The target was ribosome-binding factor A from Buchnera aphidicola: MLKNFNRAERLGHCFQKELSYILYHNIHDPRLFHKGTITNVSVSRDFKYGKVFIILWSLQNKKKISQYLKILQNASGFISFLLGKRISLRILPKLFFFHDSSFLEGEKISLILKKK

The starting binder was an antibody Fv: VH: EVQLVESGGGLVQPGGSLRLSCAASGFTEDDYIIHWVRQAPGKGLEWVASIIELGDDTYYADSVKGRFTISADTSKNTAYLQMNSLRAEDTAVYYCARVEHLYPGDLSYTIAYWGQGTLVTVSS VL: DIQMTQSPSSLSASVGDRVTITCRASQSIENYLAWYQQKPGKAPKLLIYSASTLQSGVPSRFSGSRSGTDFTLTISSLQPEDFATYYCQQSYTRPARYTFGQGTKVEIK

Predicted complex (target, then binder):
Amino acid sequence: MLKNFNRAERLGHCFQKELSYILYHNIHDPRLFHKGTITNVSVSRDFKYGKVFIILWSLQNKKKISQYLKILQNASGFISFLLGKRISLRILPKLFFFHDSSFLEGEKISLILKKK
Amino acid sequence: EVQLVESGGGLVQPGGSLRLSCAASGFTEDDYIIHWVRQAPGKGLEWVASIIELGDDTYYADSVKGRFTISADTSKNTAYLQMNSLRAEDTAVYYCARVEHLYPGDLSYTIAYWGQGTLVTVSS
Amino acid sequence: DIQMTQSPSSLSASVGDRVTITCRASQSIENYLAWYQQKPGKAPKLLIYSASTLQSGVPSRFSGSRSGTDFTLTISSLQPEDFATYYCQQSYTRPARYTFGQGTKVEIK
């Protein structure tokens, strides 16, 4: 349990680095180019999937953010394949892409706790 | 059913200006990528400029940077190329072209849709 | 910039011949290579994308392949309607700084 948790955390750090490289260097769709930064990757304890969090500092509204994430999610198999080529994984994880709203979510939780 | 129609070409003197239009119809995608590609008489194809709706990004070939401006009006499904300080070497047929992303999921893209072209002649 | 060098510049062939056109990239472009056909007075038409994938509606006599930075368009049995100029185009450069080969004119005897 604890050993797999630490290994999943280390793999998440590795994924963050490698997926950042892939998005910057190996993705040539101009809609996806240089729109944001991967801030965190959370790998499941069974190593079957990864949640990829991205700050999208180039996109102005929720509709465009949703479009960007839809494009990435539709290509998640291809991105996982590229990741597998870089890390030599036995099993390619399923990747899920999210907008990083952790600051805003943290503020909401903090405000709720202060009001109670 | 998909169509791209260029207009606005013509004869112009060196140093003059001209505005090309590209009207799109039959497309269902909200996030467009539109290019202008030109072909000088008897020559090959040359990329000129691009506009990407998703990020409001514009890009230019070095040969036209600072002189040409690409823009779009999404409410009219129309892209524009404003050409200023025109030179004889800008004489070409100008094609409007649009990217198609070929699913499922490999992120390959290519220019799949082309207009008929509009001729710009720059001569004194 | 990525230079795309096509060869030959022109060729003449008979109906039914196997025709091969090559395109060399000045650096690795992976599979980000498209082939276009252009007939006189017409806009280019997409034939092949991702180096080897046939566009919908294109006859199966057209095929594309890659070996390193060398790309090949093959017409297995030339038809009269294949008289045209063919261009390769890279889409590897980010963002949207495409370059085309200089073209190959195919003439039918």
């Amino acid at each position: 349990m604890l050993k797999n948790f630490n290994r999943a955390e280390r793999l998440g750090h590795c994924f963050q680095k490698e997926l950042s490289y892939i998005l910057y260097h190996n993705i040539h769709d101009p809609r996806l180019f240089h729109k944001g930064t991967i801030t965190n990757v959370s790998v499941s304890r069974d190593f079957k999937y990864g949640k990829v969090f991205i700050i999208l500092w180039s996109l102005q509204n929720k509709k465009k953010i949703s479009q960007y994430l839809k494009i990435l999610q539709n290509a998640s198999g291809f991105i996982s394949f590229l990741l597998g080529k870089r890390i030599s994984l036995r099993i390619l994880p399923k990747l899920f892409f999210f907008h990083d709203s952790s600051f805003l979510e943290g503020e909401k939780i903090s405000l709720i706790l202060k009001k109670k | 059913e998909v169509q791209l129609v260029e207009s606005g070409g013509g004869l112009v003197q060196p140093g003059g200006s001209l505005r090309l239009s590209c009207a799109a119809s039959g497309f269902t995608e909200d996030d467009y990528i539109i290019h202008w590609v030109r072909q000088a008489p008897g020559k090959g194809l040359e990329w000129v400029a691009s506009i990407i709706e998703l990020g409001d990004d514009t890009y230019y070939a070095d040969s036209v940077k600072g002189r040409f401006t690409i823009s779009a009006d999404t409410s009219k499904n129309t892209a524009y190329l404003q050409m200023n300080s025109l030179r004889a070497e800008d004489t070409a047929v100008y094609y409007c072209a649009r990217v198609e992303h070929l699913y499922p999921g490999d992120l390959s893209y290519t220019i799949a849709y082309w207009g008929q072209g509009t001729l710009v002649t720059v001569s004194s | 910039d990525i230079q795309m060098t096509q060869s030959p510049s022109s060729l003449s062939a008979s109906v039914g011949d196997r025709v091969t056109i090559t395109c060399r990239a000045s650096q690795s472009i992976e599979n980000y290579l498209a082939w276009y056909q252009q007939k006189p007075g017409k806009a280019p038409k997409l034939l092949i994308y991702s180096a080897s994938t046939l566009q919908s509606g294109v006859p199966s006599r057209f095929s594309g392949s890659r070996s390193g930075t060398d790309f090949t368009l093959t017409i297995s049995s030339l038809q009269p309607e294949d008289f045209a100029t063919y261009y390769c185009q890279q889409s590897y450069t980010r963002p949207a700084r495409y370059t085309f080969g200089q073209g190959t004119k195919v003439e039918i005897k």

The site centred on a target loop containing H28, D29, P30 and R31, bordered by helices and by the lysines K35, K63 and K64. Binder residues are marked HC (heavy chain) or LC (light chain), unmarked residues belong to the target, and numbering is sequential along each chain. No binder was made or assayed; all structures and binding effects were computed.

## Design 1: HC L54->F

Modelled binding after HC L54->F moved sharply downward from that of the starting binder, which remained the working design. The leucine in CDR-H2 had nestled among R31, K64, Q67 and Y68. The variant could not be placed reliably, so its contacts were unknown, but a rigid ring may have been too bulky for this space.

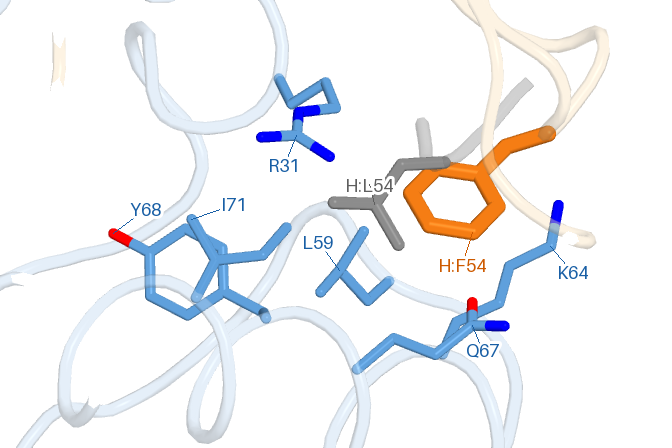
HC L54->F is overlaid on the earlier pose near R31, K64, Q67 and Y68, with the old side chain gray, the new one orange and target residues blue. Each close-up shows one of several predicted models, with close polar atoms joined by dashes; only those that persist from model to model count as bonds in the text.

## Design 2: LC Y32->E

The LC Y32->E variant's predicted engagement with the target faded greatly. The CDR-L1 tyrosine had rested against H28, and no dependable pose emerged without it. A flexible carboxylate probably could not replace the broad aromatic surface offered to the histidine.

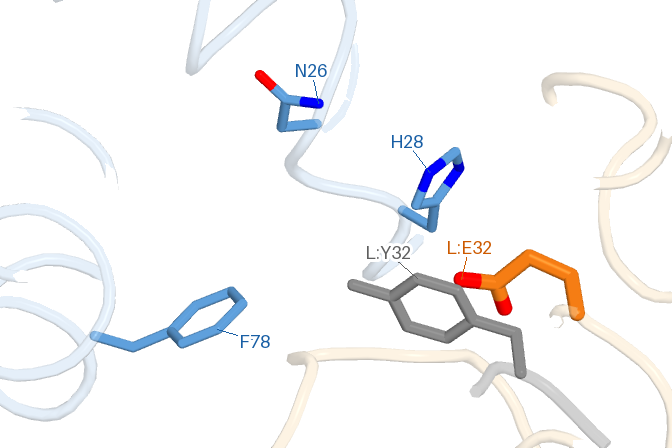
LC Y32->E is shown with N26, H28 and F78.

## Design 3: HC I52->Q, HC E53->S and HC L107->F

Together, HC I52->Q, HC E53->S and HC L107->F were predicted to give a far poorer binder. Previously, HC I52 had contacted P30 and R31, HC E53 had held K64 by a salt bridge and a backbone hydrogen bond, and HC L107 in CDR-H3 had met I27, L32, A75 and F78. The new pose was uncertain. Lost charge pairing and disturbed packing were both plausible causes, but could not be separated.

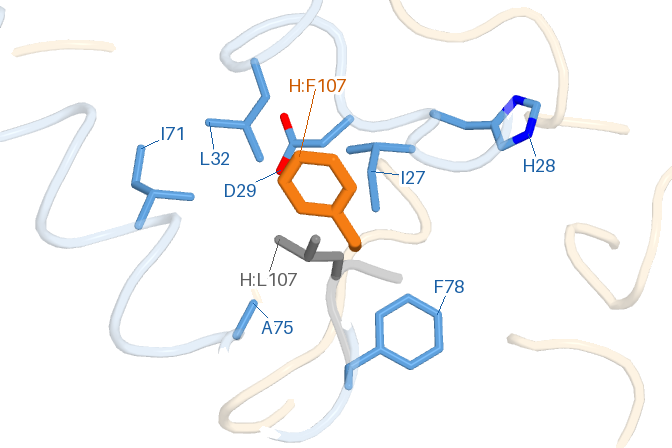
HC L107->F is overlaid on the earlier pose among I27, L32, A75 and F78.

## Design 4: HC H101->Y

With HC H101->Y, computed affinity rose, and the variant became the working design. The CDR-H3 histidine had packed against R31 and hydrogen-bonded to it. Tyrosine made both kinds of contact with D29 as well as R31, although HC Y109 stopped packing against H28. The longer phenolic side chain appeared to span more of the loop.

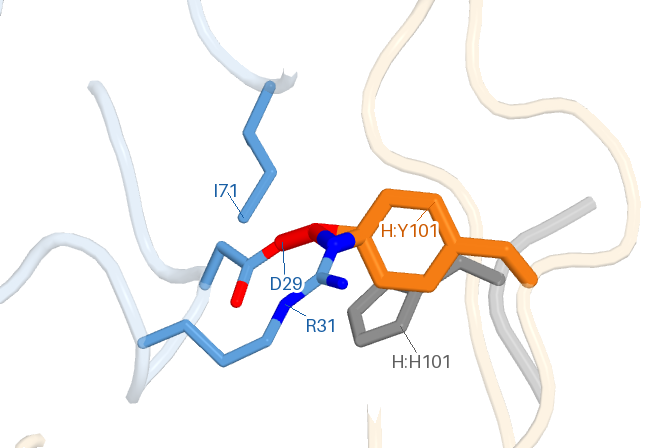
HC H101->Y is shown with D29, R31 and I71.

## Design 5: HC Y109->I

HC Y109->I was predicted to be affinity-lowering. This CDR-H3 tyrosine had hydrogen-bonded to the H28 backbone while lying against D29 and P30. Isoleucine, shorter and without a hydroxyl, retained only the D29 contact. HC Y101 also lost its hold on D29, suggesting that one tyrosine helped position the other.

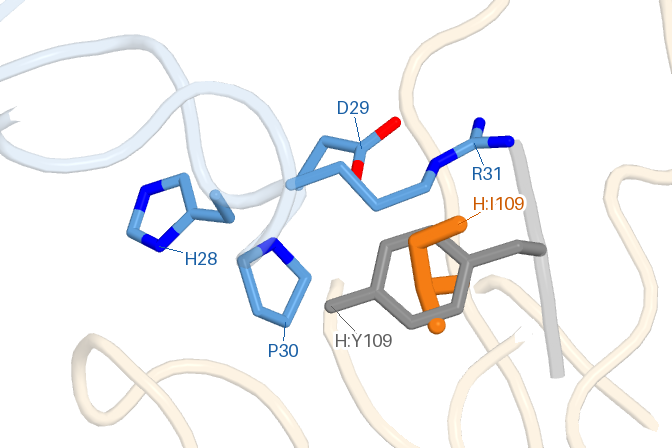
HC Y109->I is shown beside H28, D29, P30 and R31.

## Design 6: HC I52->W, HC L107->H and LC E30->Q

The combination of HC I52->W, HC L107->H and LC E30->Q was expected to bind much worse than the working design. No reliable pose was available to apportion the effect. Tryptophan may have crowded P30 and R31, while histidine brought polarity to a position facing hydrophobic residues. LC E30 had only grazed H28.

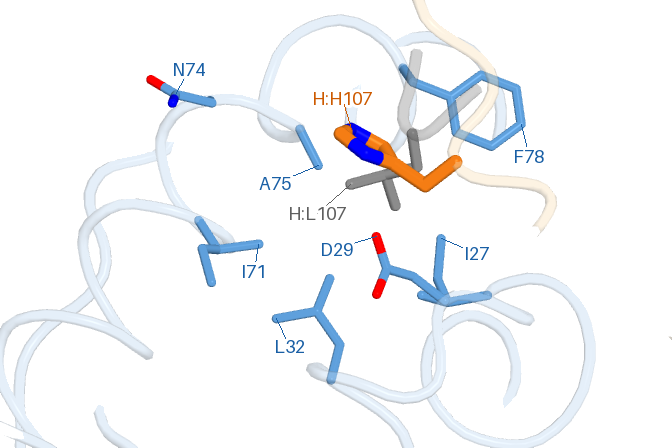
HC L107->H is shown among I27, L32, A75 and F78.

## Design 7: HC I52->V, HC L107->F and LC P95->R

Modelled binding moved upward after HC I52->V, HC L107->F and LC P95->R, and all three were carried forward. Valine preserved the packing against P30 and R31. HC F107, however, gave up the leucine's hydrophobic contacts and merely brushed F78, while LC R95 in CDR-L3 scarcely reached F33, against which the proline had rested.

These local changes did not explain the gain, which may have come from a shift across the interface. In CDR-H1, HC E29 gained a salt bridge to K70, and HC D31 added a backbone hydrogen bond to R31 and packing against I71. HC Y101 lost its hydrogen bonds to D29 and R31 and bonded to the H28 backbone instead. No single substitution could be credited.

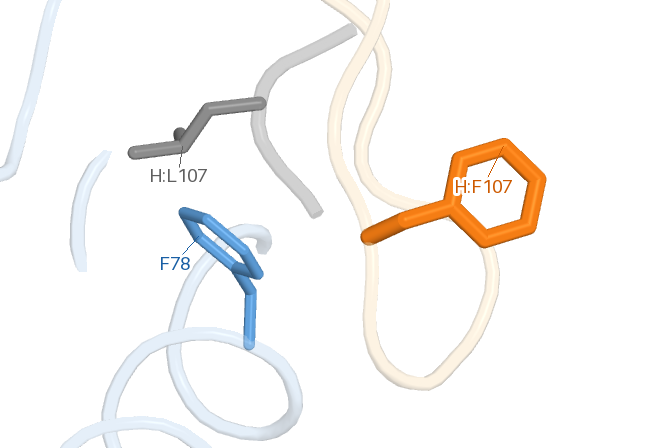
HC L107->F is shown near F78, with the old binder overlaid on the new pose.

## Design 8: HC Y101->K

The HC Y101->K variant's engagement was predicted to weaken. Tyrosine had covered H28, D29 and P30 besides bonding to the H28 backbone, whereas lysine made no lasting contact. The hydrogen bond from HC Y103 to D29 also disappeared. Despite the nearby acidic D29, a ring seemed more useful here than a positive charge.

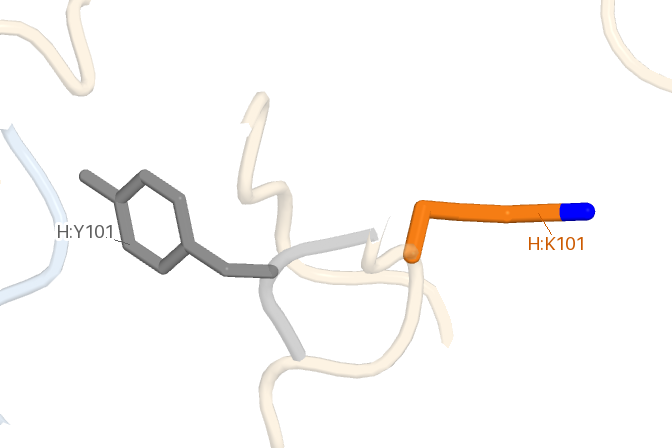
HC Y101->K is shown with the old binder overlaid on the new pose and no target residue near enough to draw.

## Design 9: HC E29->D, HC I33->T and LC N31->S

HC E29->D, HC I33->T and LC N31->S were predicted to leave a poorer binder. The aspartate kept the charge but lost the K70 salt bridge, perhaps for lack of reach. Threonine only skimmed R31, where the more hydrophobic isoleucine had packed against both P30 and R31. LC position 31 made no stable contact in either form, so the HC substitutions were the likelier causes.

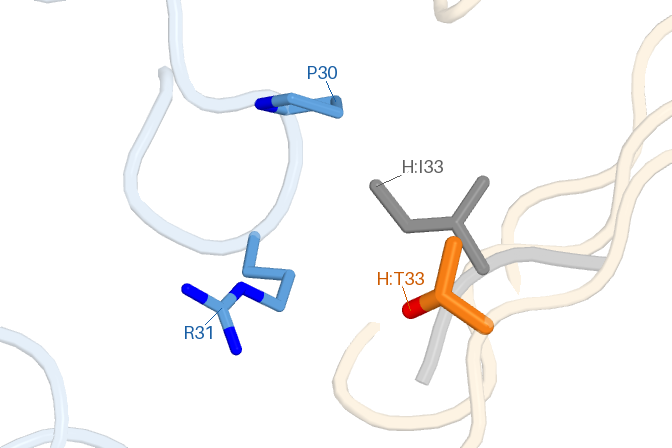
HC I33->T is shown with P30 and R31.

## Design 10: HC V52->L

With HC V52->L, computed affinity fell steeply. Valine, like isoleucine before it, had fitted against P30 and R31, but leucine yielded no trustworthy pose. Because leucine and isoleucine are isomers, the result suggested that branching at the beta carbon mattered beyond hydrophobicity alone.

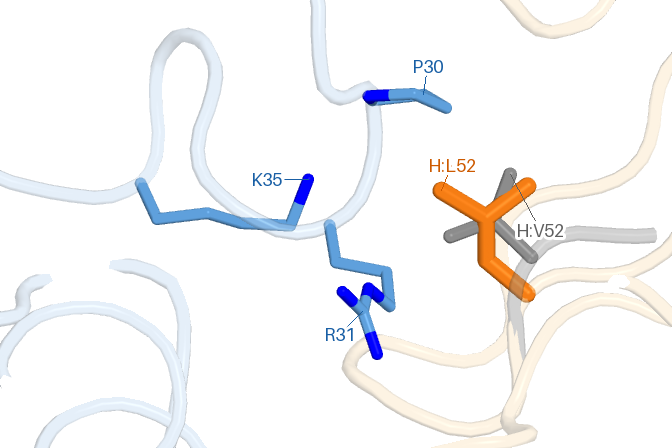
HC V52->L is shown with P30, R31 and K35.

## Design 11: HC I33->R, HC G55->L and HC G105->L

The model classed HC I33->R, HC G55->L and HC G105->L together as strongly affinity-lowering. The new contacts could not be established. Arginine may have been repelled by R31, against which isoleucine had packed. Either leucine could also have crowded a close approach, since HC G55 had grazed K35 and HC G105 had shared a backbone-to-backbone hydrogen bond with F78.

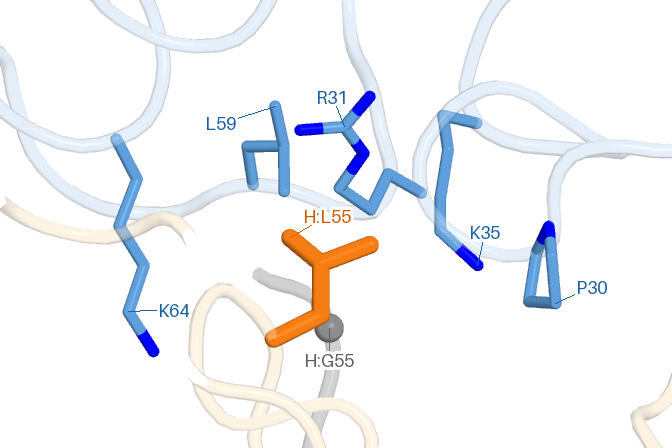
HC G55->L is shown near R31, K35, L59 and K64.

## Design 12: HC F107->I

Relative to the working design, HC F107->I was expected to bind worse. Phenylalanine had touched F78 only lightly, and isoleucine made no persistent contact, a difference that hardly explained the result. Salt bridges from HC E29 to K70 and from HC E53 to K64 were also lost, suggesting an indirect effect on how the binder sat.

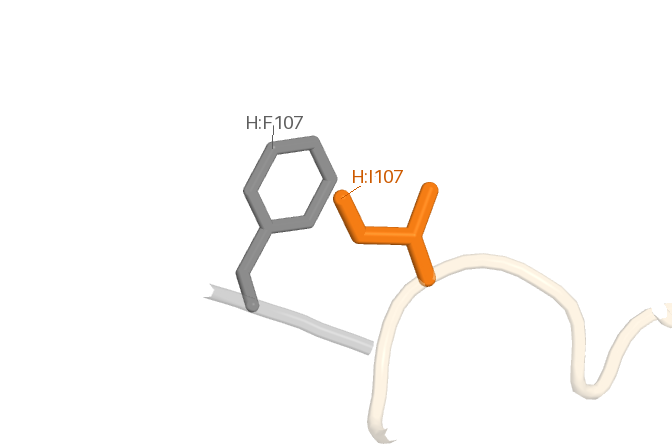
HC F107->I is shown with the old binder superposed on the new pose and no target residue within drawing range.

## Design 13: HC D30->S, HC G105->A and LC Y92->F

After HC D30->S, HC G105->A and LC Y92->F, modelled binding dropped markedly. Serine forfeited the salt bridge to K63, alanine lost the backbone bond to F78, and HC E53 released K64. In contrast, LC F92 kept the tyrosine's packing and backbone hydrogen bond with H28, neither of which required a hydroxyl. The contacts therefore implicated the HC substitutions without distinguishing between them.

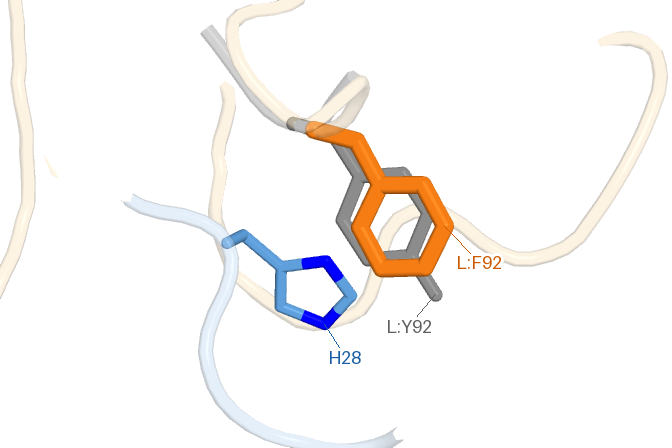
LC Y92->F is shown beside H28.

## Design 14: LC R94->L

The LC R94->L variant's predicted engagement diminished greatly. The CDR-L3 arginine had hydrogen-bonded to the backbones of Y24 and H25 while lying along I27, H28 and F33. Leucine retained only packing against H28 and F33. Nonpolar contact apparently could not replace the reach and hydrogen-bond donors of arginine.

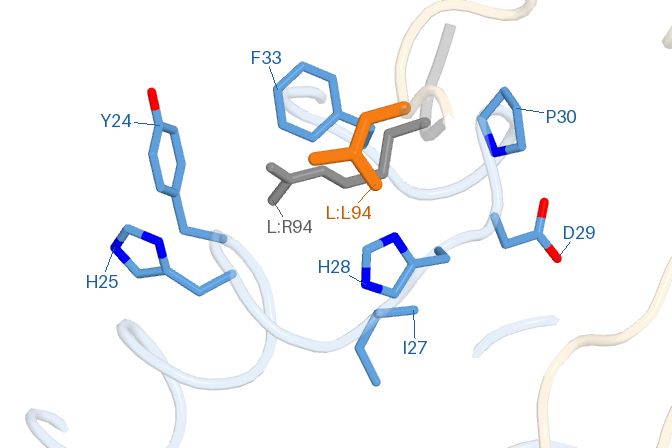
LC R94->L is shown with Y24, H25, I27, H28 and F33.

## The final design and the target's preferences

Design 7 was the best overall and was predicted to bind far better than the start. It carried HC I52->V, HC H101->Y, HC L107->F and LC P95->R: VH: EVQLVESGGGLVQPGGSLRLSCAASGFTEDDYIIHWVRQAPGKGLEWVASIVELGDDTYYADSVKGRFTISADTSKNTAYLQMNSLRAEDTAVYYCARVEYLYPGDFSYTIAYWGQGTLVTVSS VL: DIQMTQSPSSLSASVGDRVTITCRASQSIENYLAWYQQKPGKAPKLLIYSASTLQSGVPSRFSGSRSGTDFTLTISSLQPEDFATYYCQQSYTRRARYTFGQGTKVEIK

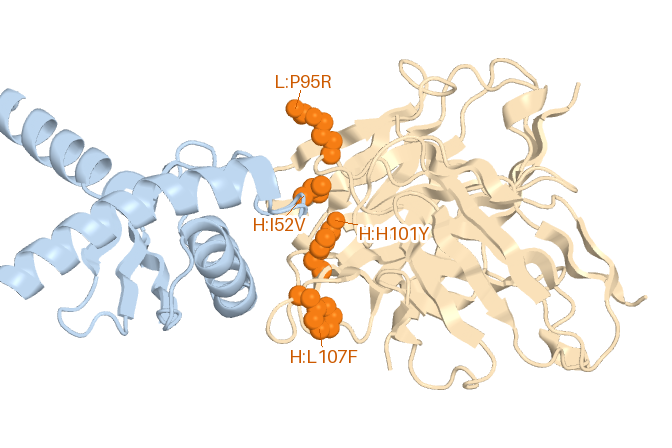
The final complex is shown with the target pale blue, the binder pale orange and the substituted side chains as orange spheres.

The predictions favored surrounding the H28 to R31 loop with aromatic side chains, particularly tyrosines at LC 32, HC 101 and HC 109, with LC R94 bonding to the adjacent backbone. Hydrophobic packing appeared sensitive to shape, favoring valine or isoleucine at HC 52, leucine at HC 54, and phenylalanine over isoleucine at HC 107.

On the weaker evidence of combined substitutions, they also favored keeping HC I33, HC G105 and the acidic HC E29, HC D30 and HC E53 opposite the target's lysines. They disfavored added bulk in CDR-H2, removal of the rings around the central loop, and replacement of hydrogen-bonding side chains with aliphatic ones.